The target, a FlgD/Vpr Ig-like domain-containing protein from Bacteria division TA06: MGIVGVGDKGEEGGFALGEPPRLLAPNRPNPFPDATTIQYVVPGRSSGRVPVRLMIYNILGQRVRTLVDRELTPGAYTVTWDGRDSAGIQAGSGIYFCRLEAGEASDVRKLVRMRGTSSR

The starting binder, a nanobody (VHH): EVQLVESGGGLVQAGESLRLSCAASGSDIVPLRMGWYRQPPGKQREGVAAINTFGSAEYAESVKGRFAISKANAKNTVYLQMNSLRPEDTAVYYCKVEGLFTSYWGQGTQVTVSS

This is the structural model for those sequences.
Amino acid sequence: MGIVGVGDKGEEGGFALGEPPRLLAPNRPNPFPDATTIQYVVPGRSSGRVPVRLMIYNILGQRVRTLVDRELTPGAYTVTWDGRDSAGIQAGSGIYFCRLEAGEASDVRKLVRMRGTSSR
Amino acid sequence: EVQLVESGGGLVQAGESLRLSCAASGSDIVPLRMGWYRQPPGKQREGVAAINTFGSAEYAESVKGRFAISKANAKNTVYLQMNSLRPEDTAVYYCKVEGLFTSYWGQGTQVTVSS
């Protein structure tokens, strides 16, 4: 037997699940020396197309890299940042931010890059 | 339109197991999280378990180690395996599907655990 659930019935009383649902998963690995994998969700109806941008910024707010800039259907996706900026040069060790814009929704997560000290 | 179809409830004895399922049908919305809530007699509704689109699960402390949530690929179906049931688990269990702006609830399925 099917039951139709429509709209929000409200939550009353006390289950404290963790954070609200996010569009970005924590990147893995984090910290990362070379590359990191970023999972994200494009929300909406599965038949639609959504403009999606996924960008890496440094702590100064400068855009380091654009990883995704296209229309996508709603669903779950994966992309890898190889640690290079838009010119192909390795970004230094430090704190970065991954920003997802998917239609009217957005999410941001911190990334930590820790390059090896002796490698070249 | 999203329709939630719950199944698997019933009457069992303490120590036994039940498996609840909830299918979101008629939906083309990509959910961000799916989960189970319960309302014990005379008490407010409380969260039990939830799983997000990436497969990460969270549990209420009272059910950790006894209950397991899982989901089926691409079917928008969530399951709750309830082991080692106790009389305190007696409640109406509700499926919840959370989208970006709107959440949907099932009508509920009764679970009764007798001593």

The site combined strands and loops. Target Pro21, Leu23 and Val41 formed a hydrophobic patch, flanked by Leu24, Ala25, Gln39 and Tyr40, that met the nanobody's CDR1 and CDR2. The target loop from Pro43 to Ser46 offered backbone hydrogen bonds and a positive charge, while target Phe15 and Leu17 lay against the framework.

Every structure and outcome here came from prediction, and nothing was measured. Residues are numbered sequentially along each chain, not by an antibody scheme. Each mutant was made from, and compared with, the working design, meaning the best one so far.

## Mutant 1: A50S+F54L

In CDR2, Ala50 grazed target Leu17, and Phe54 lay across target Leu23 to Ala25 and Gln39 to Val41. The mutant ranked far worse and was dropped. It could not be placed reliably on the target. Leucine may have covered this surface less well than a broad ring, although the serine could also have contributed.

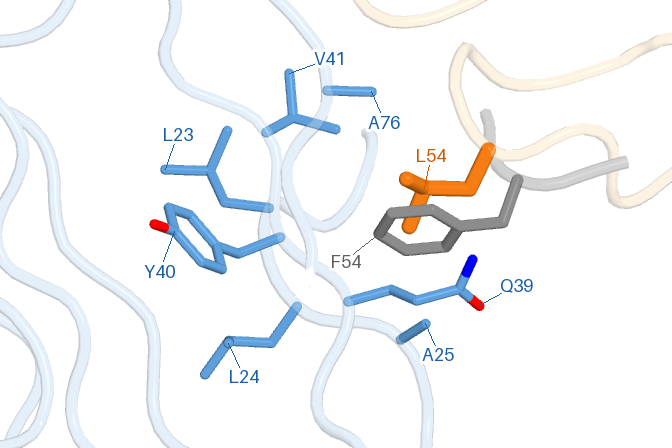
F54L beside target Leu23 to Ala25 and Gln39 to Val41, with the old side chain gray, the new one orange and target residues blue. Only one of the repeated predictions is pictured each time, with dashes for its possible hydrogen bonds; the text goes by what most predictions agree on, which may be fewer bonds.

## Mutant 2: L32F+Y104Q

Leu32 of CDR1 sat among target Pro21, Leu23 and Val41, while Tyr104 of CDR3 only brushed target Val6. The modelled interface deteriorated sharply, and no dependable binding position emerged. Since Leu32 had been much more involved, a poor fit of the larger, stiffer ring was the likelier cause.

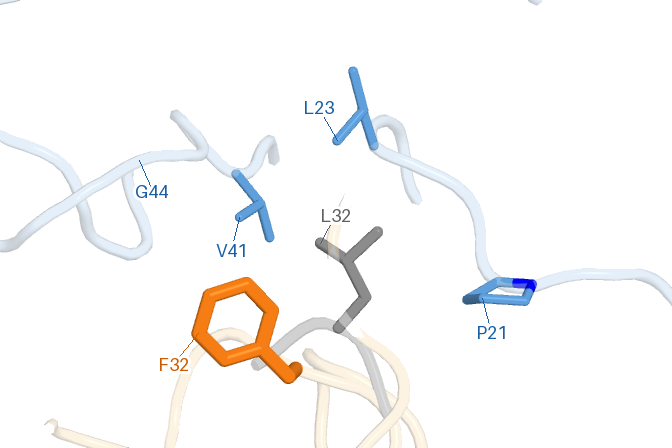
L32F, overlaid on the earlier design's pose, with target Pro21, Leu23, Val41 and Gly44.

## Mutant 3: D28W+R33Y+S103Q

In CDR1, Asp28 formed a salt bridge with target Arg45 and hydrogen-bonded to target Ser46, while Arg33 bonded to the backbone of target Glu19 and leaned on Pro21. Ser103 of CDR3 skimmed target Gly7 and Asp8. This combination ranked worse.

The binder shifted, with Trp28 against target Arg45, Ser46 and Pro74, Tyr33 on target Pro21, and Gln103 free. The added aromatic packing may not have repaid the polar bonds lost at both CDR1 positions.

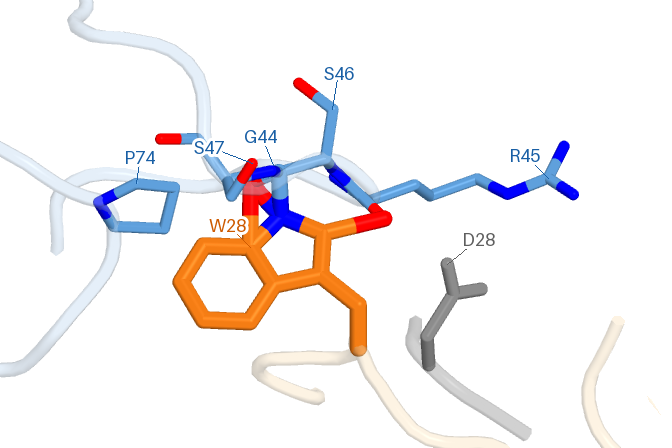
D28W with target Gly44 to Ser47 and Pro74.

## Mutant 4: D28Q+Y104S

Binder Asp28, the partner of target Arg45 and Ser46, was changed along with Tyr104, which lay near target Val6. The ranking hardly moved, and the starting design stayed. Gln28 lost the salt bridge but kept the main-chain hydrogen bond to target Ser46, and Ser104 had no lasting contact. Neither the charge pair nor the tyrosine appeared essential.

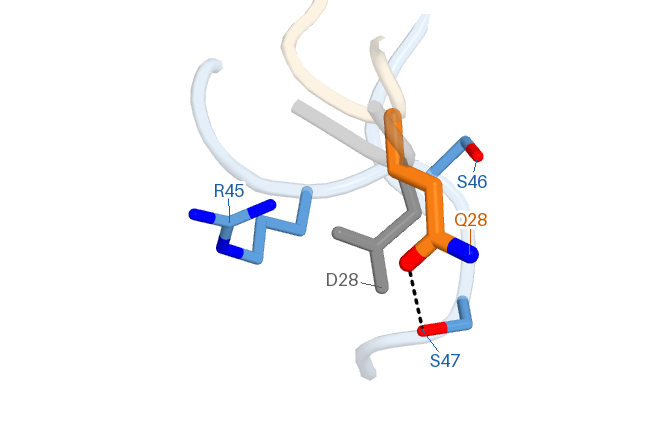
D28Q with target Arg45, Ser46 and Ser47.

## Mutant 5: F54Y+S103Y+Y104R

Binder Phe54 covered the surface around target Ala25 and Tyr40, whereas Ser103 and Tyr104 made glancing contact with target Val6 to Asp8. The result ranked far worse, with no trustworthy placement. Burying a tyrosine hydroxyl at position 54 without a partner could explain this, but the CDR3 mutations could not be excluded.

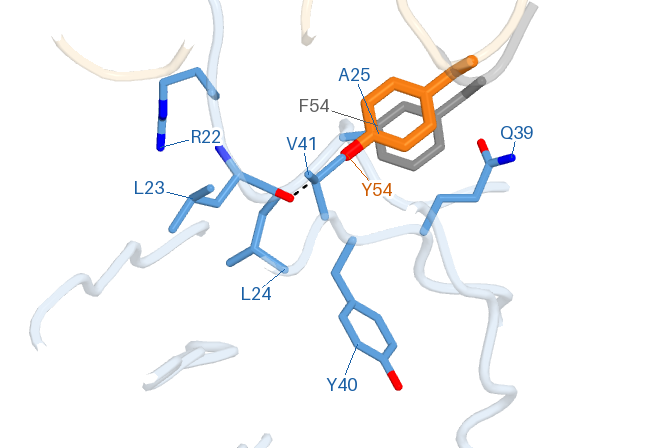
F54Y with target Arg22 to Ala25 and Gln39 to Val41.

## Mutant 6: A50L+S103G

Both binder residues were marginal, Ala50 just reaching target Leu17 and Ser103 target Gly7 and Asp8. The modelled interface held about level, and neither mutation was kept. In a shifted pose, Leu50 met target Phe15 and Gly103 had no stable partner. There seemed to be room for a larger hydrophobic residue at position 50, without evident reward.

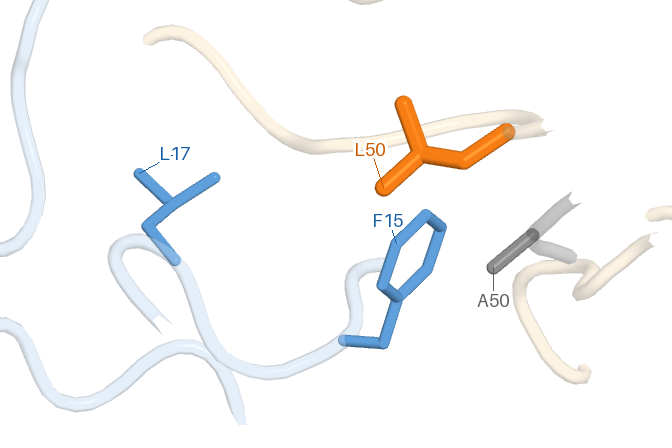
A50L with target Phe15 and Leu17.

## Mutant 7: R33I+K96N+L100Y

Binder Arg33 engaged target Glu19 and Pro21. In CDR3, Lys96 had no regular contact, and Leu100 rested on target Pro43 and Ala105. The mutant ranked about the same and was set aside.

As the binder moved, Ile33 retained target Pro21 without the hydrogen bond, and Tyr100 reached target Leu23 and Ala105. The bond to target Glu19 was apparently dispensable here, or offset by the new packing.

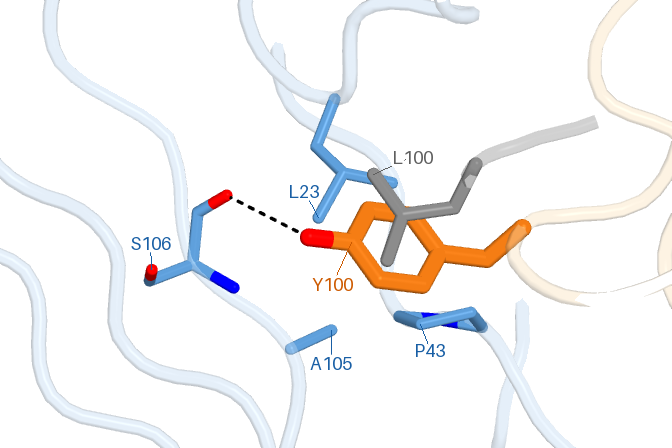
L100Y with target Leu23, Pro43, Ala105 and Ser106.

## Mutant 8: I29F+G99L+F101R

Ile29 of CDR1 lightly touched target Gly44 and Arg45, while Gly99 and Phe101 of CDR3 had no consistent partners. The modelled interface improved, and this became the working design.

Phe29 only brushed target Gly44 to Ser46, and Leu99 and Arg101 stayed unengaged. The pose changed, bringing binder Ala60 onto target Gly14 and taking Phe54 off target Leu23. These contacts did not explain the gain, and no one mutation could be credited.

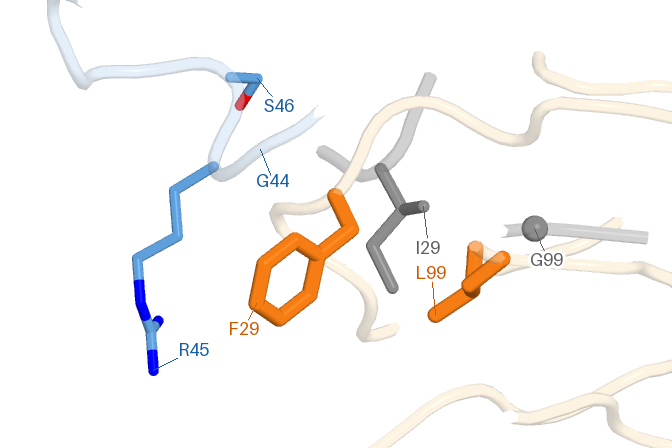
I29F+G99L with target Gly44, Arg45 and Ser46.

## Mutant 9: V30F+K96N

In the new working design, Val30 of CDR1 rested against target Pro74, and Lys96 still lacked a partner. There was no appreciable change in rank, so neither mutation was adopted. Phe30 reached target Val41, Gly75 and Ala76 and made a main-chain bond to Gly44, while Asn96 stayed free. Binder Phe54 regained target Leu23, and Ala60 left target Gly14. These exchanges seemed to balance out.

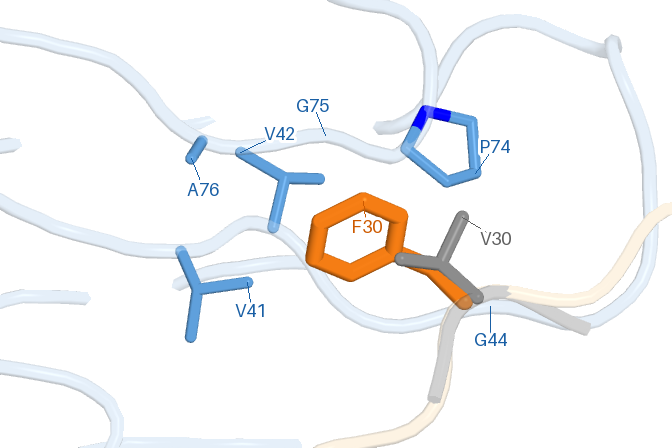
V30F with target Val41, Gly44 and Pro74 to Ala76.

## Mutant 10: L32R+K96R

Arginine replaced both binder Leu32, on target Pro21, Leu23 and Val41, and the unengaged Lys96. This pair ranked far worse and gave no convincing complex. The swap at position 96 was conservative, so the probable cost was putting a charge, which favors water, against a hydrophobic patch.

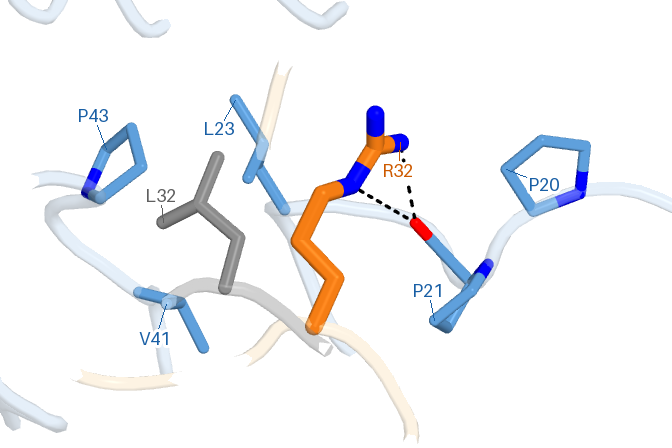
L32R with target Pro20, Pro21, Leu23, Val41 and Pro43.

## Mutant 11: D28S+R33Q+F54S

Binder Asp28 now only skimmed target Arg45 and Ser46. Arg33 held target Glu19 and Pro21, and Phe54 covered target Ala25 and Gln39 to Val41. The modelled interface deteriorated severely, leaving the binder's position uncertain. Other replacements at 28 and 33 had been tolerated, so suspicion fell mainly on Ser54, which offered little of the ring's nonpolar surface.

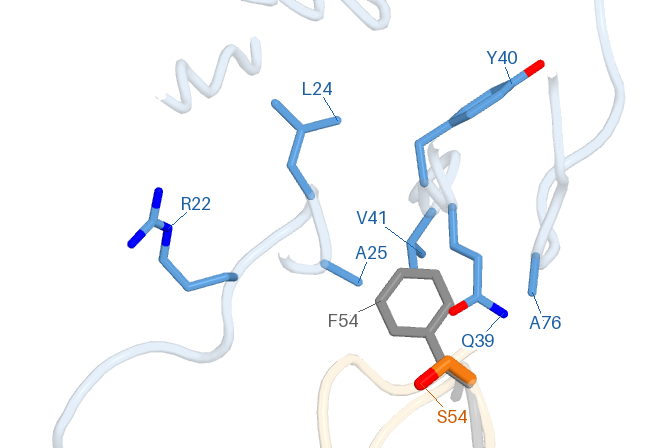
F54S, overlaid on the earlier design's pose, with target Leu24, Ala25 and Gln39 to Val41.

## Mutant 12: V30L+F54W+E98D

Binder Val30 touched target Pro74, Phe54 lay on target Ala25 and Gln39 to Val41, and Glu98 of CDR3 met target Pro21. The mutant roughly tied with the working design, which was retained.

Trp54 kept the old ring's partners and added target Leu23 and Leu24. Leu30 contacted target Pro74 and Gly75 and bonded to the Gly44 backbone, and Asp98 stayed on target Pro21. Binder Leu32 and Ala60 lost target Val41 and Gly14, respectively. Tryptophan's broad, largely nonpolar face seemed an adequate substitute for phenylalanine.

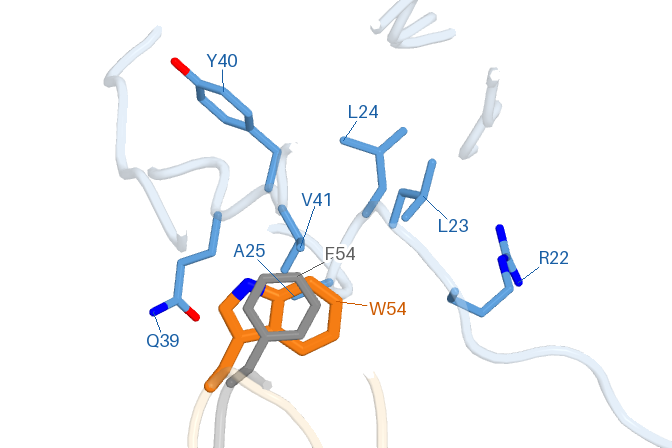
F54W with target Arg22 to Ala25 and Gln39 to Val41.

## Mutant 13: L32E+L100I

Binder Leu32 occupied the patch of target Pro21, Leu23 and Val41, and Leu100 leaned on target Pro43. The mutant ranked far worse, and its placement was unresolved. As with arginine, burying a charge at position 32 was the likely problem, though isoleucine's different branching at 100 may have added to it.

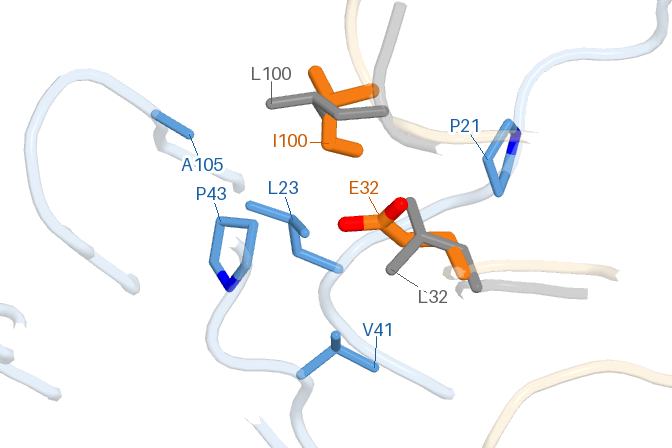
L32E+L100I with target Pro21, Leu23, Val41, Pro43 and Ala105.

## Mutant 14: R33K+K96S+L100G

Binder Arg33 contacted target Glu19 and Pro21, Lys96 was free, and Leu100 lay against target Pro43. With these mutations the modelled interface deteriorated.

Lys33 kept target Pro21 and bonded to the backbones of Leu17 and Glu19, but Gly100 scarcely reached target Pro43, and Ser96 stayed free. As the pose shifted, binder Leu32 traded target Val41 for Pro43, and Ala50 replaced Tyr37 against target Leu17. Binder Phe54 gained target Leu23, and Ala60 lost target Gly14. Removing the Leu100 side chain may have cost packing and loosened CDR3.

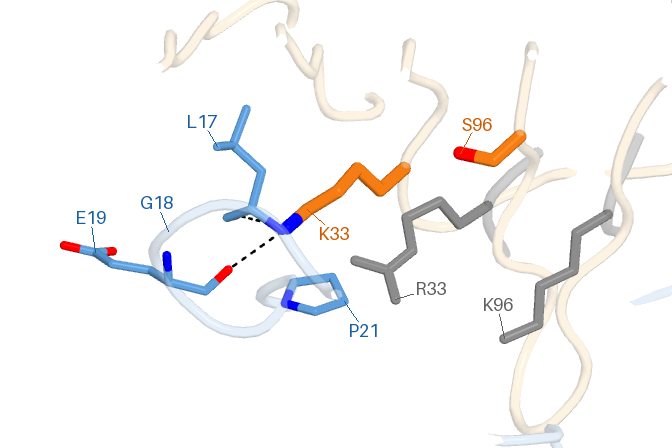
R33K+K96S with target Leu17, Gly18, Glu19 and Pro21.

## Mutant 15: P31I+S56T

Neither Pro31 in CDR1 nor Ser56 in CDR2 had a persistent contact with the target. The mutant ranked far better, and both mutations entered the working design.

Ile31 and Thr56 were equally unengaged, and binder Ala60 lost target Gly14, so the contacts did not account for the gain. Proline restricts the backbone, and replacing it between Val30 and Leu32 might have let CDR1 settle more favorably, but it was never tested apart from S56T.

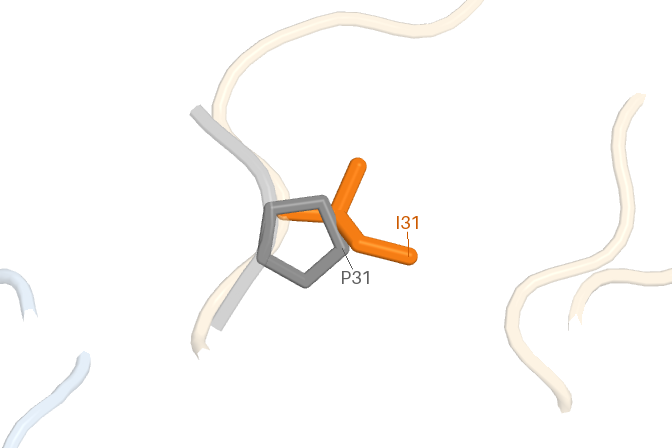
P31I, with no target residue near enough to be drawn.

## Mutant 16: V30H+L32F

Binder Val30 touched target Pro74 and shared a main-chain bond with Gly44, while Leu32 sat on target Pro21, Leu23 and Val41. This mutant ranked worse and was discarded.

Phe32 kept the leucine's partners, but His30 moved to target Val41 and Gly75 without the main-chain bond. In the shifted pose, binder Asp28 lost a hydrogen bond to target Ser46, Arg33 left target Pro21, and Ala50 left target Phe15. Binder Arg33 and Glu58 gained bonds to the backbones of target Leu17 and Gly18, respectively, and Phe54 reached target Ala76. The bulkier pair may have displaced CDR1, consistent with mutant 2.

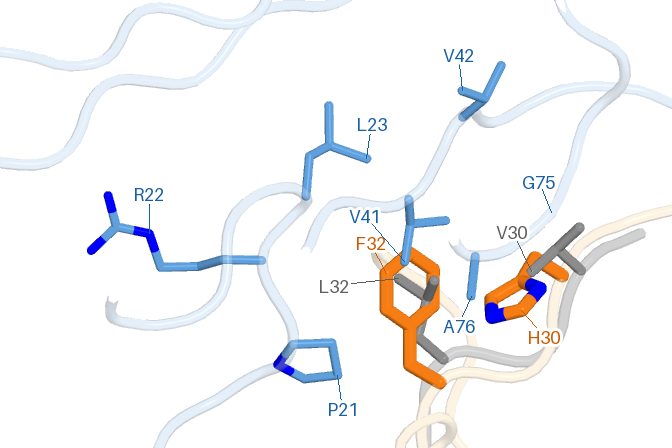
V30H+L32F with target Pro21, Leu23, Val41, Gly75 and Ala76.

## Mutant 17: G55D+A57T+T102V

Gly55 and Ala57 in CDR2 and Thr102 in CDR3 all lacked stable target partners. The modelled interface was essentially unchanged, and the working design stood. The replacements made no lasting contacts either, suggesting that these positions tolerated modest changes.

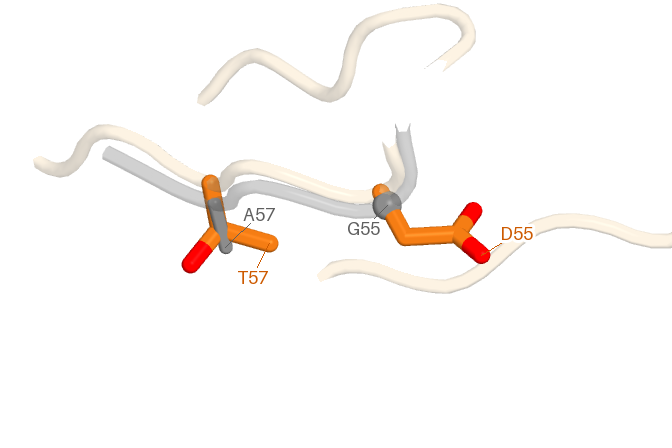
G55D+A57T, with no target residue near enough to be drawn.

## The resulting design

The best design overall was mutant 15, carrying I29F+P31I+S56T+G99L+F101R: EVQLVESGGGLVQAGESLRLSCAASGSDFVILRMGWYRQPPGKQREGVAAINTFGTAEYAESVKGRFAISKANAKNTVYLQMNSLRPEDTAVYYCKVELLRTSYWGQGTQVTVSS

It ranked far better than the start, and its interface was predicted with moderate confidence. Of the new residues, only Phe29 lay firmly against the target, at Gly44 and Arg45.

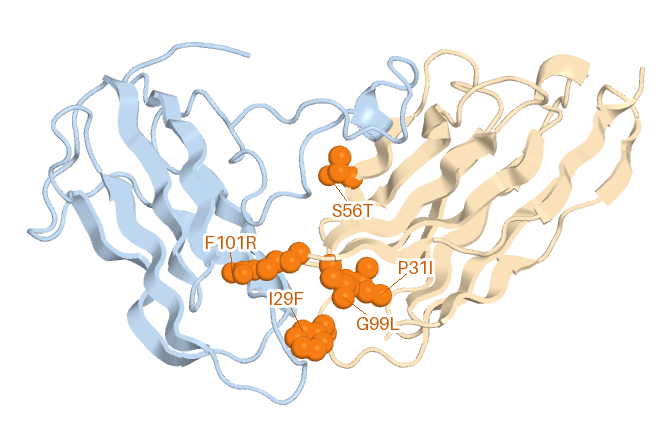
The whole final complex, with the target pale blue, the binder pale orange and side chains that differ from the start as orange spheres.

## What the target wanted

The predictions favored a hydrophobic center, with binder Leu32 on target Pro21, Leu23 and Val41, Thr53 against target Val41, and Phe54 spanning target Leu23 to Ala25 and Gln39 to Val41. Tryptophan was tolerated at 54. The substitutions to avoid were a charge or phenylalanine at 32, and leucine, serine or tyrosine at 54, although each was tested only alongside other mutations.

Around that center, the favored models kept binder positions 28 and 30 hydrogen-bonded to the backbones of target Ser46 and Gly44. Aspartate or glutamine served at 28, and a hydrophobic residue at 30. Binder Arg33 and Glu98 met target Pro21, Ala50 met target Phe15, and Leu100 covered target Pro43 and Ala105. Position 100 appeared to prefer a sizeable side chain, such as leucine or tyrosine, over glycine.

Enlarging side chains at binder positions 30, 50 and 100 brought no clear predicted benefit. Both gains came from keeping the main contact residues and changing nearby loop positions that had little or no contact with the target, possibly through effects on loop shape.